Engineer: The target is an archaeal thioredoxin: MVTELNESTFDQFVESNKIAIIDCWAPWCGPCRRMGPIIDEVAEELAGKVGVAKLNTDENQGIAVRFQINAIPTLLVFKDNILVQALVGLRPKESIIEFINTL

The starting minibinder is: SMSAKEIKKLFEEFIKFMEERDDEEEKLKAAKKFFERVKSEALKTDDQEVIKVLYEQLKELSYQLGEDPEITRMIYSVHMNKKIGKKFFKWLNQ

Analyst: All structures and outcomes here are computed predictions, not measurements.

Engineer: Is binding tighter or looser with asparagine in place of the binder's Thr72?

Analyst: Much tighter, by the prediction. Threonine, on helix 4, only grazes the target's Ile72, while asparagine hydrogen bonds to that loop residue's backbone. Its amide probably reaches a partner that threonine's shorter side chain cannot. The binder's Glu67 also gains contact with the target's Pro31. This mutant becomes the baseline.

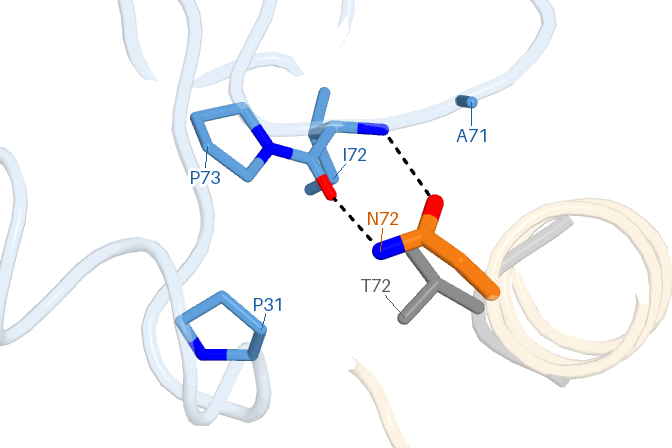
Asparagine (orange) in place of binder Thr72 (gray), with target Pro31, Ala71, Ile72 and Pro73 in blue. Each close-up shows one of several predicted models, with close polar atoms joined by dashes; the text counts only contacts that most of the models share.

Engineer: I only have budget for mutants that improve binding. Does tryptophan in place of the binder's Lys59 qualify?

Analyst: It doesn't; predicted binding falls sharply. Lysine, on helix 3, rests against the target's Trp28, near the like charge of Arg33. Tryptophan keeps the Trp28 contact and adds the target's Pro27, and the binder's Ser62 gains a hydrogen bond to the Trp28 backbone. But the binder's Tyr55 loses Trp28, so the bulky ring may disturb its neighbours' fit.

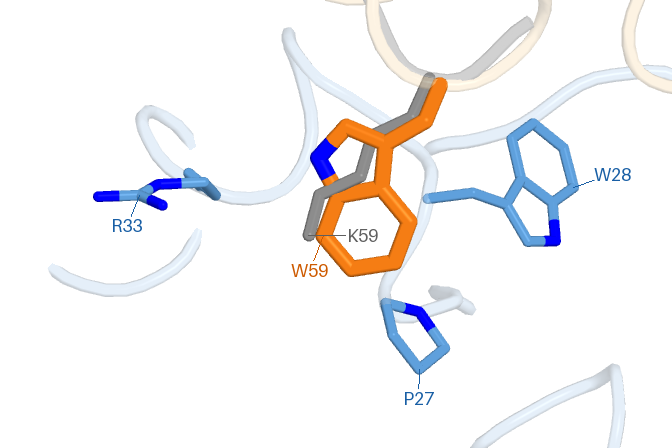
Tryptophan in place of binder Lys59, with target Pro27, Trp28 and Arg33.

Engineer: Is it true that histidine in place of the binder's Tyr76 would leave binding unaffected?

Analyst: No, binding is expected to drop steeply. Tyrosine, on helix 4, lies against the target's Trp28 and its loop from Ile69 to Ile72, hydrogen bonding to the Ile69 backbone. The smaller, more polar histidine may suit that largely nonpolar patch poorly, but this mutant cannot be placed reliably enough to tell.

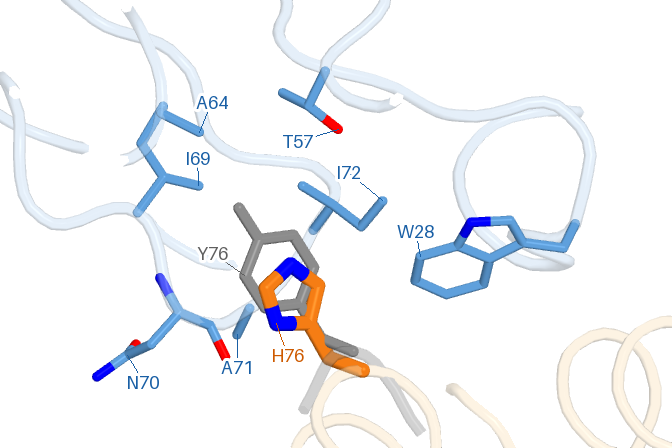
Histidine in place of binder Tyr76, with target residues including Trp28 and Ile69 to Ile72.

Engineer: Tighter or looser with lysine in place of the binder's Glu67?

Analyst: Looser, as modelled. This loop glutamate touches the target's Pro31 and forms a salt bridge with its Arg34. Lysine finds no lasting contact, presumably because it brings a positive charge toward another positive charge.

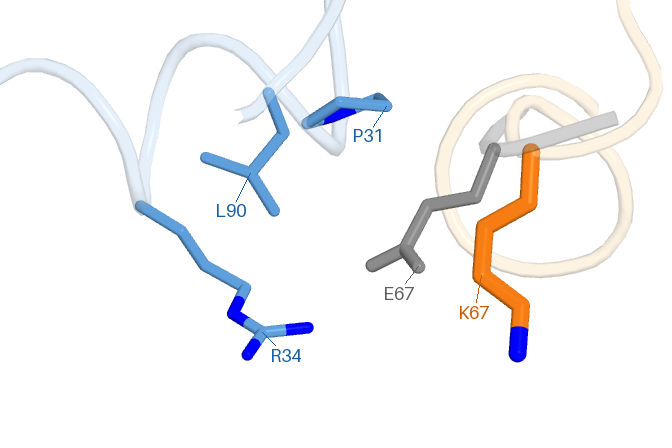
Lysine in place of binder Glu67, with target Pro31, Arg34 and Leu90.

Engineer: Does tyrosine in place of the binder's Gly66 qualify as an improvement?

Analyst: It doesn't; computed binding goes down. The loop glycine just brushes the target's Pro31. Tyrosine covers the target's Gly30, Pro31 and Arg34 and hydrogen bonds to that arginine, while the binder's Tyr63 gains a bond to the target's Pro27 backbone. However, the binder's Glu67 loses both Pro31 and its salt bridge, and the binder's Asn72 trades its backbone bond for contact with Pro31. The lost interactions appear to be worth more than the new ones.

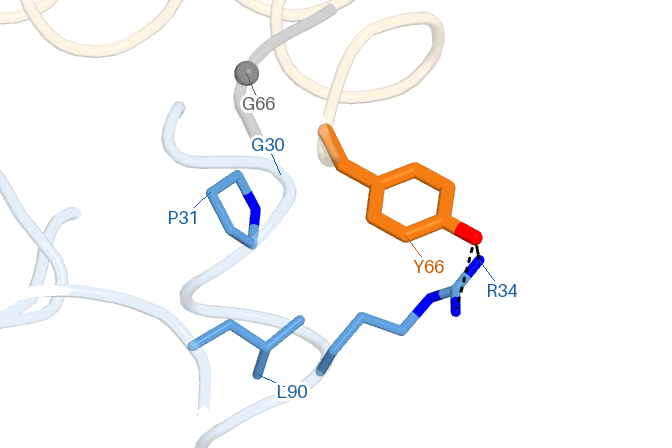
Tyrosine in place of binder Gly66, with target Gly30, Pro31, Arg34 and Leu90.

Engineer: Would phenylalanine in place of the binder's Glu67 leave binding unaffected?

Analyst: No, a large drop is predicted, with no dependable arrangement of the complex. An uncharged ring cannot replace the salt bridge to the target's Arg34. Together with the lysine mutant, this suggests that the negative charge matters here.

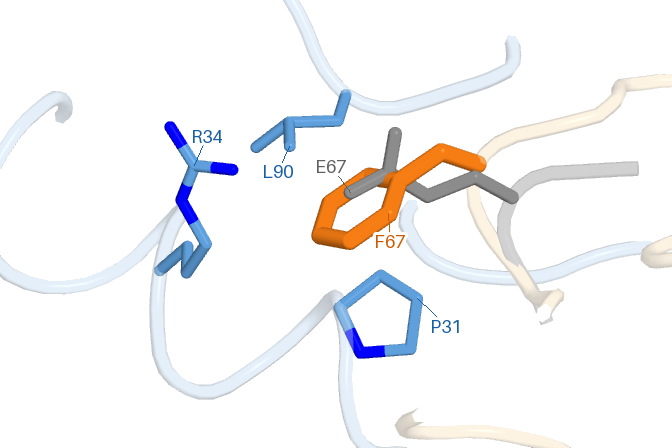
Phenylalanine in place of binder Glu67, with target Pro31, Arg34 and Leu90.

Engineer: Tighter or looser with leucine in place of the binder's Gly66?

Analyst: Far looser in the prediction. Leucine meets the target's Gly30 and Pro31, but the binder's Glu67 comes off Pro31, and its Asn72 again touches that proline instead of bonding to the target's Ile72. Tyrosine causes these shifts too, so a side chain here probably displaces useful neighbours.

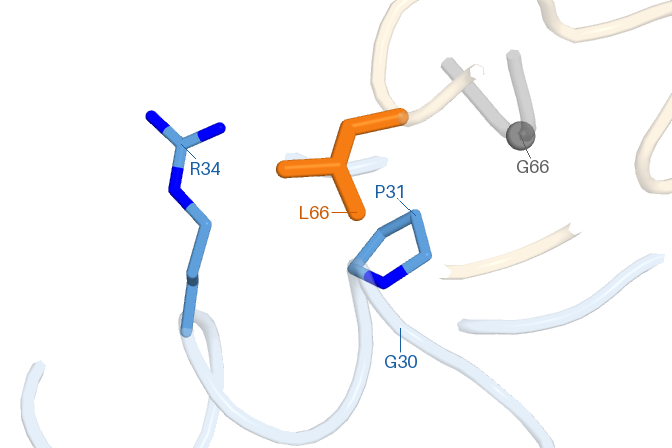
Leucine in place of binder Gly66, with target Gly30, Pro31 and Arg34.

Engineer: Does glutamate in place of the binder's Tyr63 earn a share of my budget?

Analyst: It doesn't; predicted binding is about flat. In the baseline, this helix 3 tyrosine makes only glancing contact with the target's Gly30. Glutamate sits against Gly30 and forms a salt bridge with the target's Arg33. The pairing may only repay the cost of drawing both charges away from water. Tyrosine stays.

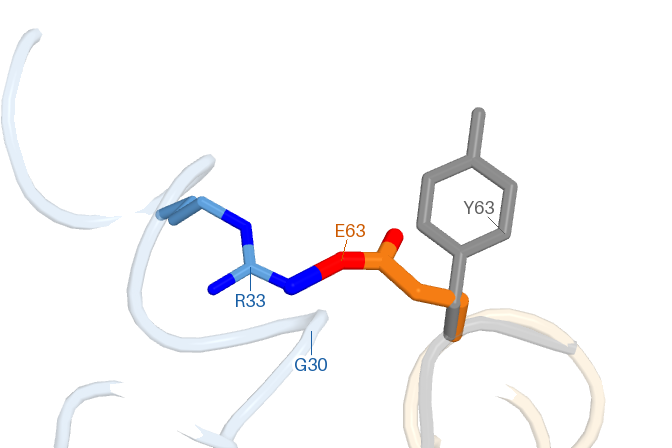
Glutamate in place of binder Tyr63, with target Gly30 and Arg33.

Engineer: Is binding unaffected by glutamate in place of the binder's Lys59?

Analyst: No, it is expected to drop. Glutamate still touches the target's Trp28 and removes the like charge near its Arg33, though no salt bridge forms. That sounds harmless or even helpful, so the contacts don't explain the loss.

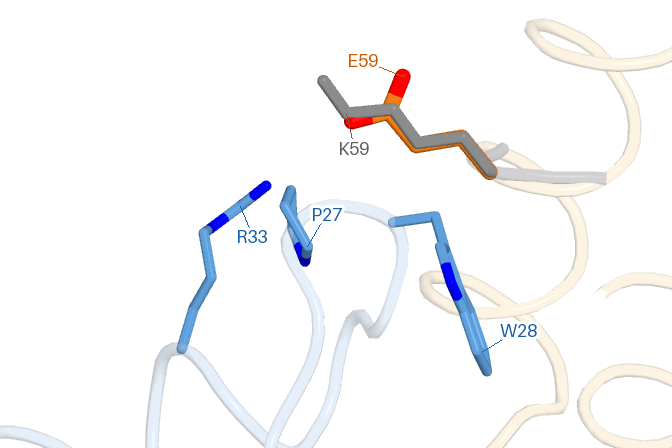
Glutamate in place of binder Lys59, with target Pro27, Trp28 and Arg33.

Engineer: Tighter or looser with phenylalanine in place of the binder's Tyr76?

Analyst: Tighter, as computed. The ring keeps its contacts with the target's Trp28 and Ile69 to Ile72, giving up the hydrogen bond to Ile69. The backbone of the binder's His79 now bonds to the target's Gln61, and the binder's Met80 reaches the target's Ala64. Losing the hydroxyl may let helix 4 settle more snugly. This swap joins Asn72 in the baseline.

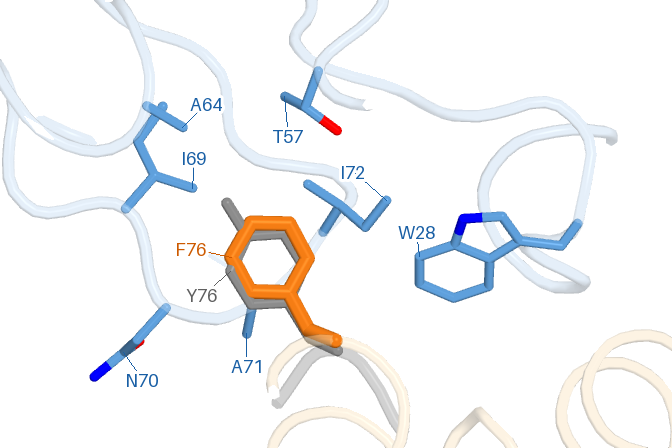
Phenylalanine in place of binder Tyr76, with target Trp28, Thr57, Ala64 and Ile69 to Ile72.

Engineer: Does phenylalanine in place of the binder's Tyr55 qualify as a gain?

Analyst: It doesn't; modelled binding goes down. Either ring at this helix 3 position lies against the target's Trp28. The hydroxyl seems to matter here, although the contacts don't show why.

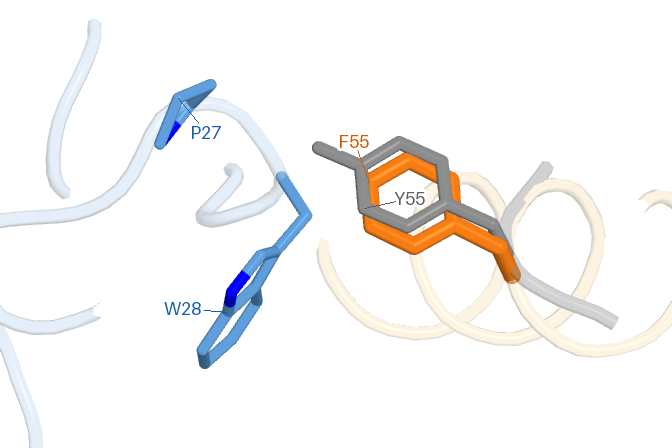
Phenylalanine in place of binder Tyr55, with target Pro27 and Trp28.

Engineer: Is it true that asparagine in place of the binder's Phe76 would leave binding unaffected?

Analyst: Yes, essentially unaffected in the prediction. Asparagine keeps only the target's Ala71 from the ring's broad packing, but hydrogen bonds to its Ile72 backbone. The binder's Tyr63, Glu67 and Met80 gain contacts with the target's Pro27, Arg34 and Trp28, respectively. Meanwhile the binder's Ser62 comes off Trp28, and its His79 and Met80 lose the target's Gln61. These changes apparently balance, and phenylalanine stays.

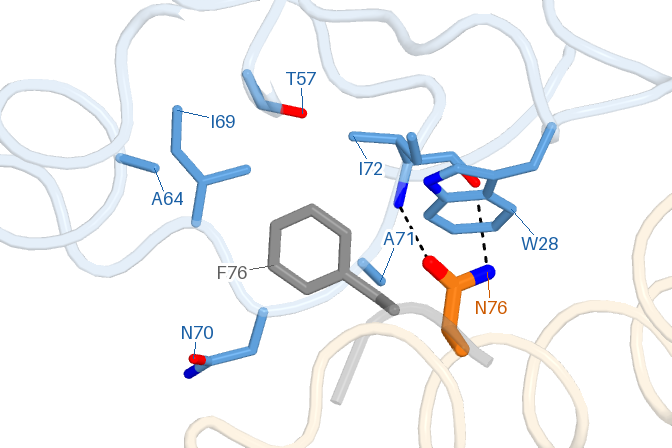
Asparagine in place of binder Phe76, with target residues including Trp28, Ala71 and Ile72.

Engineer: Tighter or looser with aspartate in place of the binder's Ser62?

Analyst: Much looser, by the prediction. Like serine, aspartate on helix 3 touches the target's Trp28 and bonds to its Gly30 backbone. Yet the binder's Tyr55 loses Trp28, and its Tyr63 loses the target's Cys29 and Gly30. The spot seems too cramped for a larger, charged group.

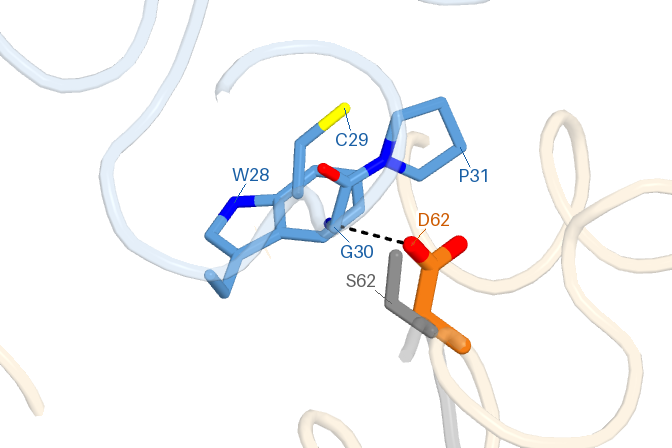
Aspartate in place of binder Ser62, with target Trp28, Cys29, Gly30 and Pro31.

Engineer: Is valine in place of the binder's Lys59 worth budgeting for?

Analyst: It isn't; computed binding falls a long way. Both side chains touch the target's Trp28, so the contacts leave the cause open. Since tryptophan and glutamate also do worse, lysine's combination of a long, flexible chain and a positive tip may be what fits.

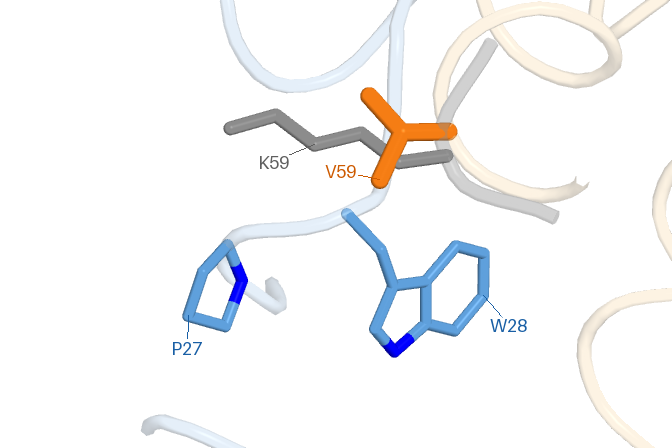
Valine in place of binder Lys59, with target Pro27 and Trp28.

Engineer: Would binding stay the same with glycine in place of the binder's Phe76?

Analyst: No, it is predicted to drop. The ring's contacts shrink to a faint touch on the target's Asn70. The rest of the interface shifts as it does with asparagine, but glycine makes no bond to the target's Ile72, which suggests that this bond is how asparagine compensates.

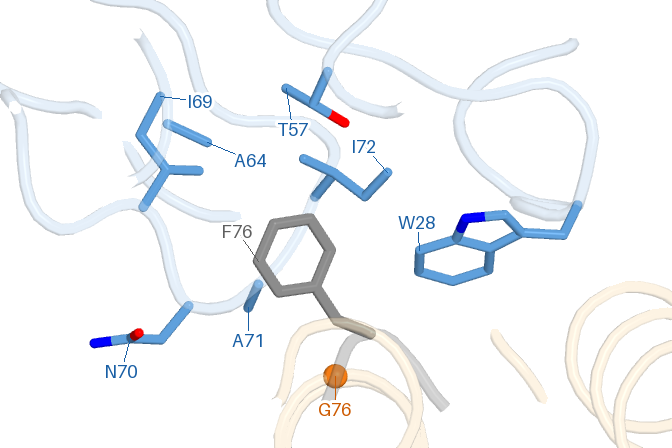
Glycine in place of binder Phe76, with target residues including Trp28 and Ile69 to Ile72.

Engineer: Tighter or looser with aspartate in place of the binder's Phe76?

Analyst: Far looser as modelled, and the binder's placement is uncertain. Aspartate is about the size of asparagine, but it is charged and its side chain cannot donate a hydrogen bond. It probably offers neither the ring's packing nor the amide's bond, and burying its charge would be costly.

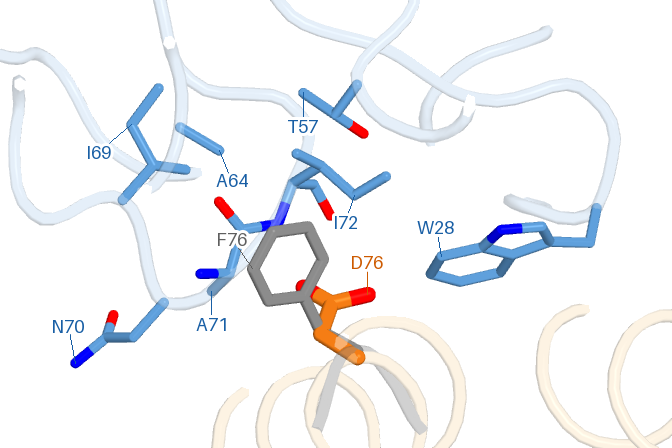
Aspartate in place of binder Phe76, laid onto the baseline's pose, with target Trp28, Thr57, Ala64 and Ile69 to Ile72.

Engineer: Does lysine in place of the binder's Phe89 qualify for my budget?

Analyst: It qualifies; predicted binding goes up. Phenylalanine, on helix 5, hardly reaches Glu59 in a loop of the target. Lysine forms a salt bridge with it, which likely explains the gain. The baseline now carries Lys89 along with Asn72 and Phe76.

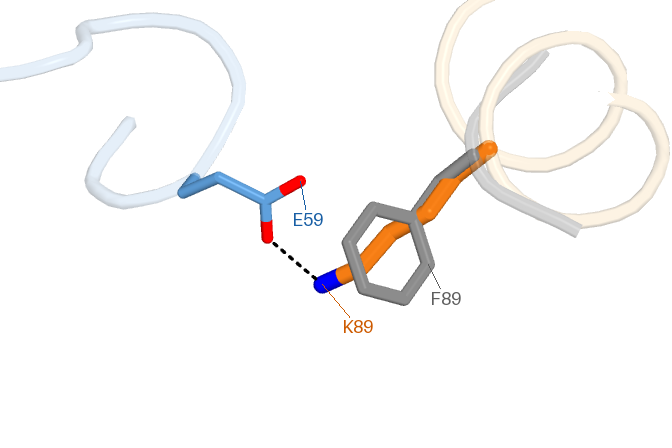
Lysine in place of binder Phe89, with target Glu59.

Engineer: Is it true that glutamine in place of the binder's Ser62 would make no difference?

Analyst: No, expected binding drops heavily. Glutamine still touches the target's Trp28 but loses its Cys29 and the bond to its Gly30 backbone. The binder's Tyr63 also comes off Cys29 and Gly30, and its Glu67 off the target's Pro31. As with aspartate, the added size seems to push neighbours away.

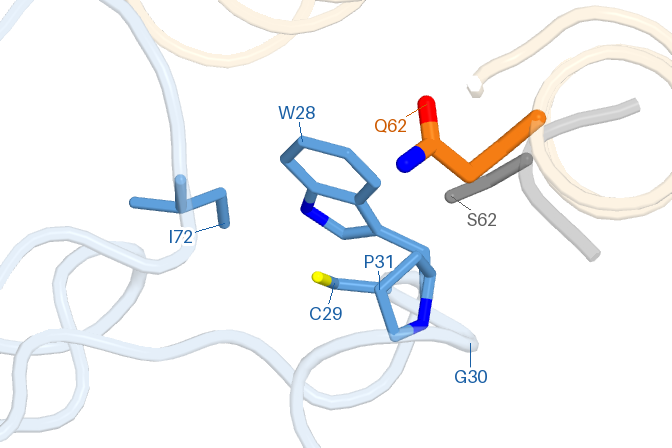
Glutamine in place of binder Ser62, with target Trp28 to Pro31 and Ile72.

Engineer: Tighter or looser with arginine in place of the binder's Gly66?

Analyst: Looser, in the prediction. Arginine leans on the target's Pro31 but brings a positive charge near its Arg34. The binder's Ser62, Glu67 and Asn72 lose, respectively, the target's Cys29, its Pro31 and the bond to its Ile72. The latter two losses recur with tyrosine and leucine, so bulk is the likely common cause.

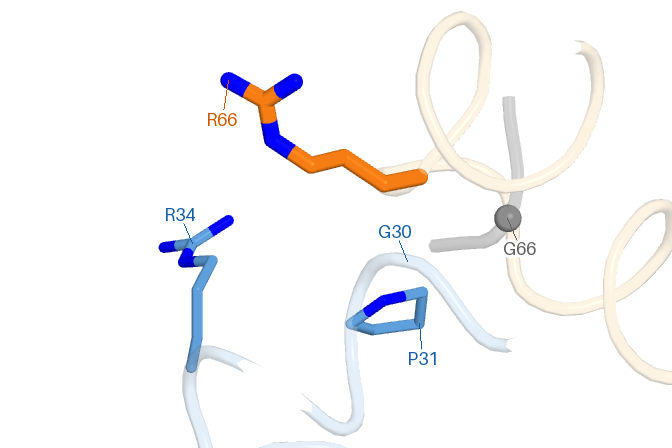
Arginine in place of binder Gly66, with target Gly30, Pro31 and Arg34.

Engineer: Which design ranks highest overall?

Analyst: The binder with asparagine in place of Thr72, phenylalanine in place of Tyr76 and lysine in place of Phe89. It is predicted to bind far better than the start, with a confidently modelled interface.

Its sequence is: SMSAKEIKKLFEEFIKFMEERDDEEEKLKAAKKFFERVKSEALKTDDQEVIKVLYEQLKELSYQLGEDPEINRMIFSVHMNKKIGKKFKKWLNQ

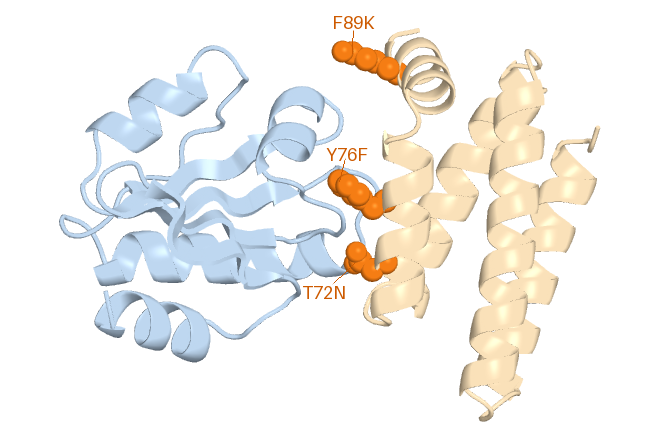
The whole final complex, with the target pale blue, the binder pale orange and the side chains of binder Asn72, Phe76 and Lys89 as orange spheres.

Engineer: What does this target want from a binder?

Analyst: The predictions favor surrounding the target's Trp28 with the binder's Tyr55, Lys59, Ser62, Ile75, Phe76 and His79. On helix 3, they prefer tyrosine at 55, lysine at 59 and a small serine at 62 that bonds to the target's Gly30 backbone, while 63 accepts tyrosine or glutamate. On helix 4, they favor asparagine at 72 to bond to the target's Ile72 backbone, and phenylalanine at 76, where asparagine does about as well. The binder's His79 and Met80 extend the interface to the target's Gln61. Opposite charges complete it, with binder Glu67 facing target Arg34 and binder Lys89 facing target Glu59.

They disfavor larger side chains at binder positions 62 and 66, loss of the acid at 67, and histidine, glycine or aspartate at 76. Above all, they favor adding contacts in ways that leave the neighbouring interactions intact.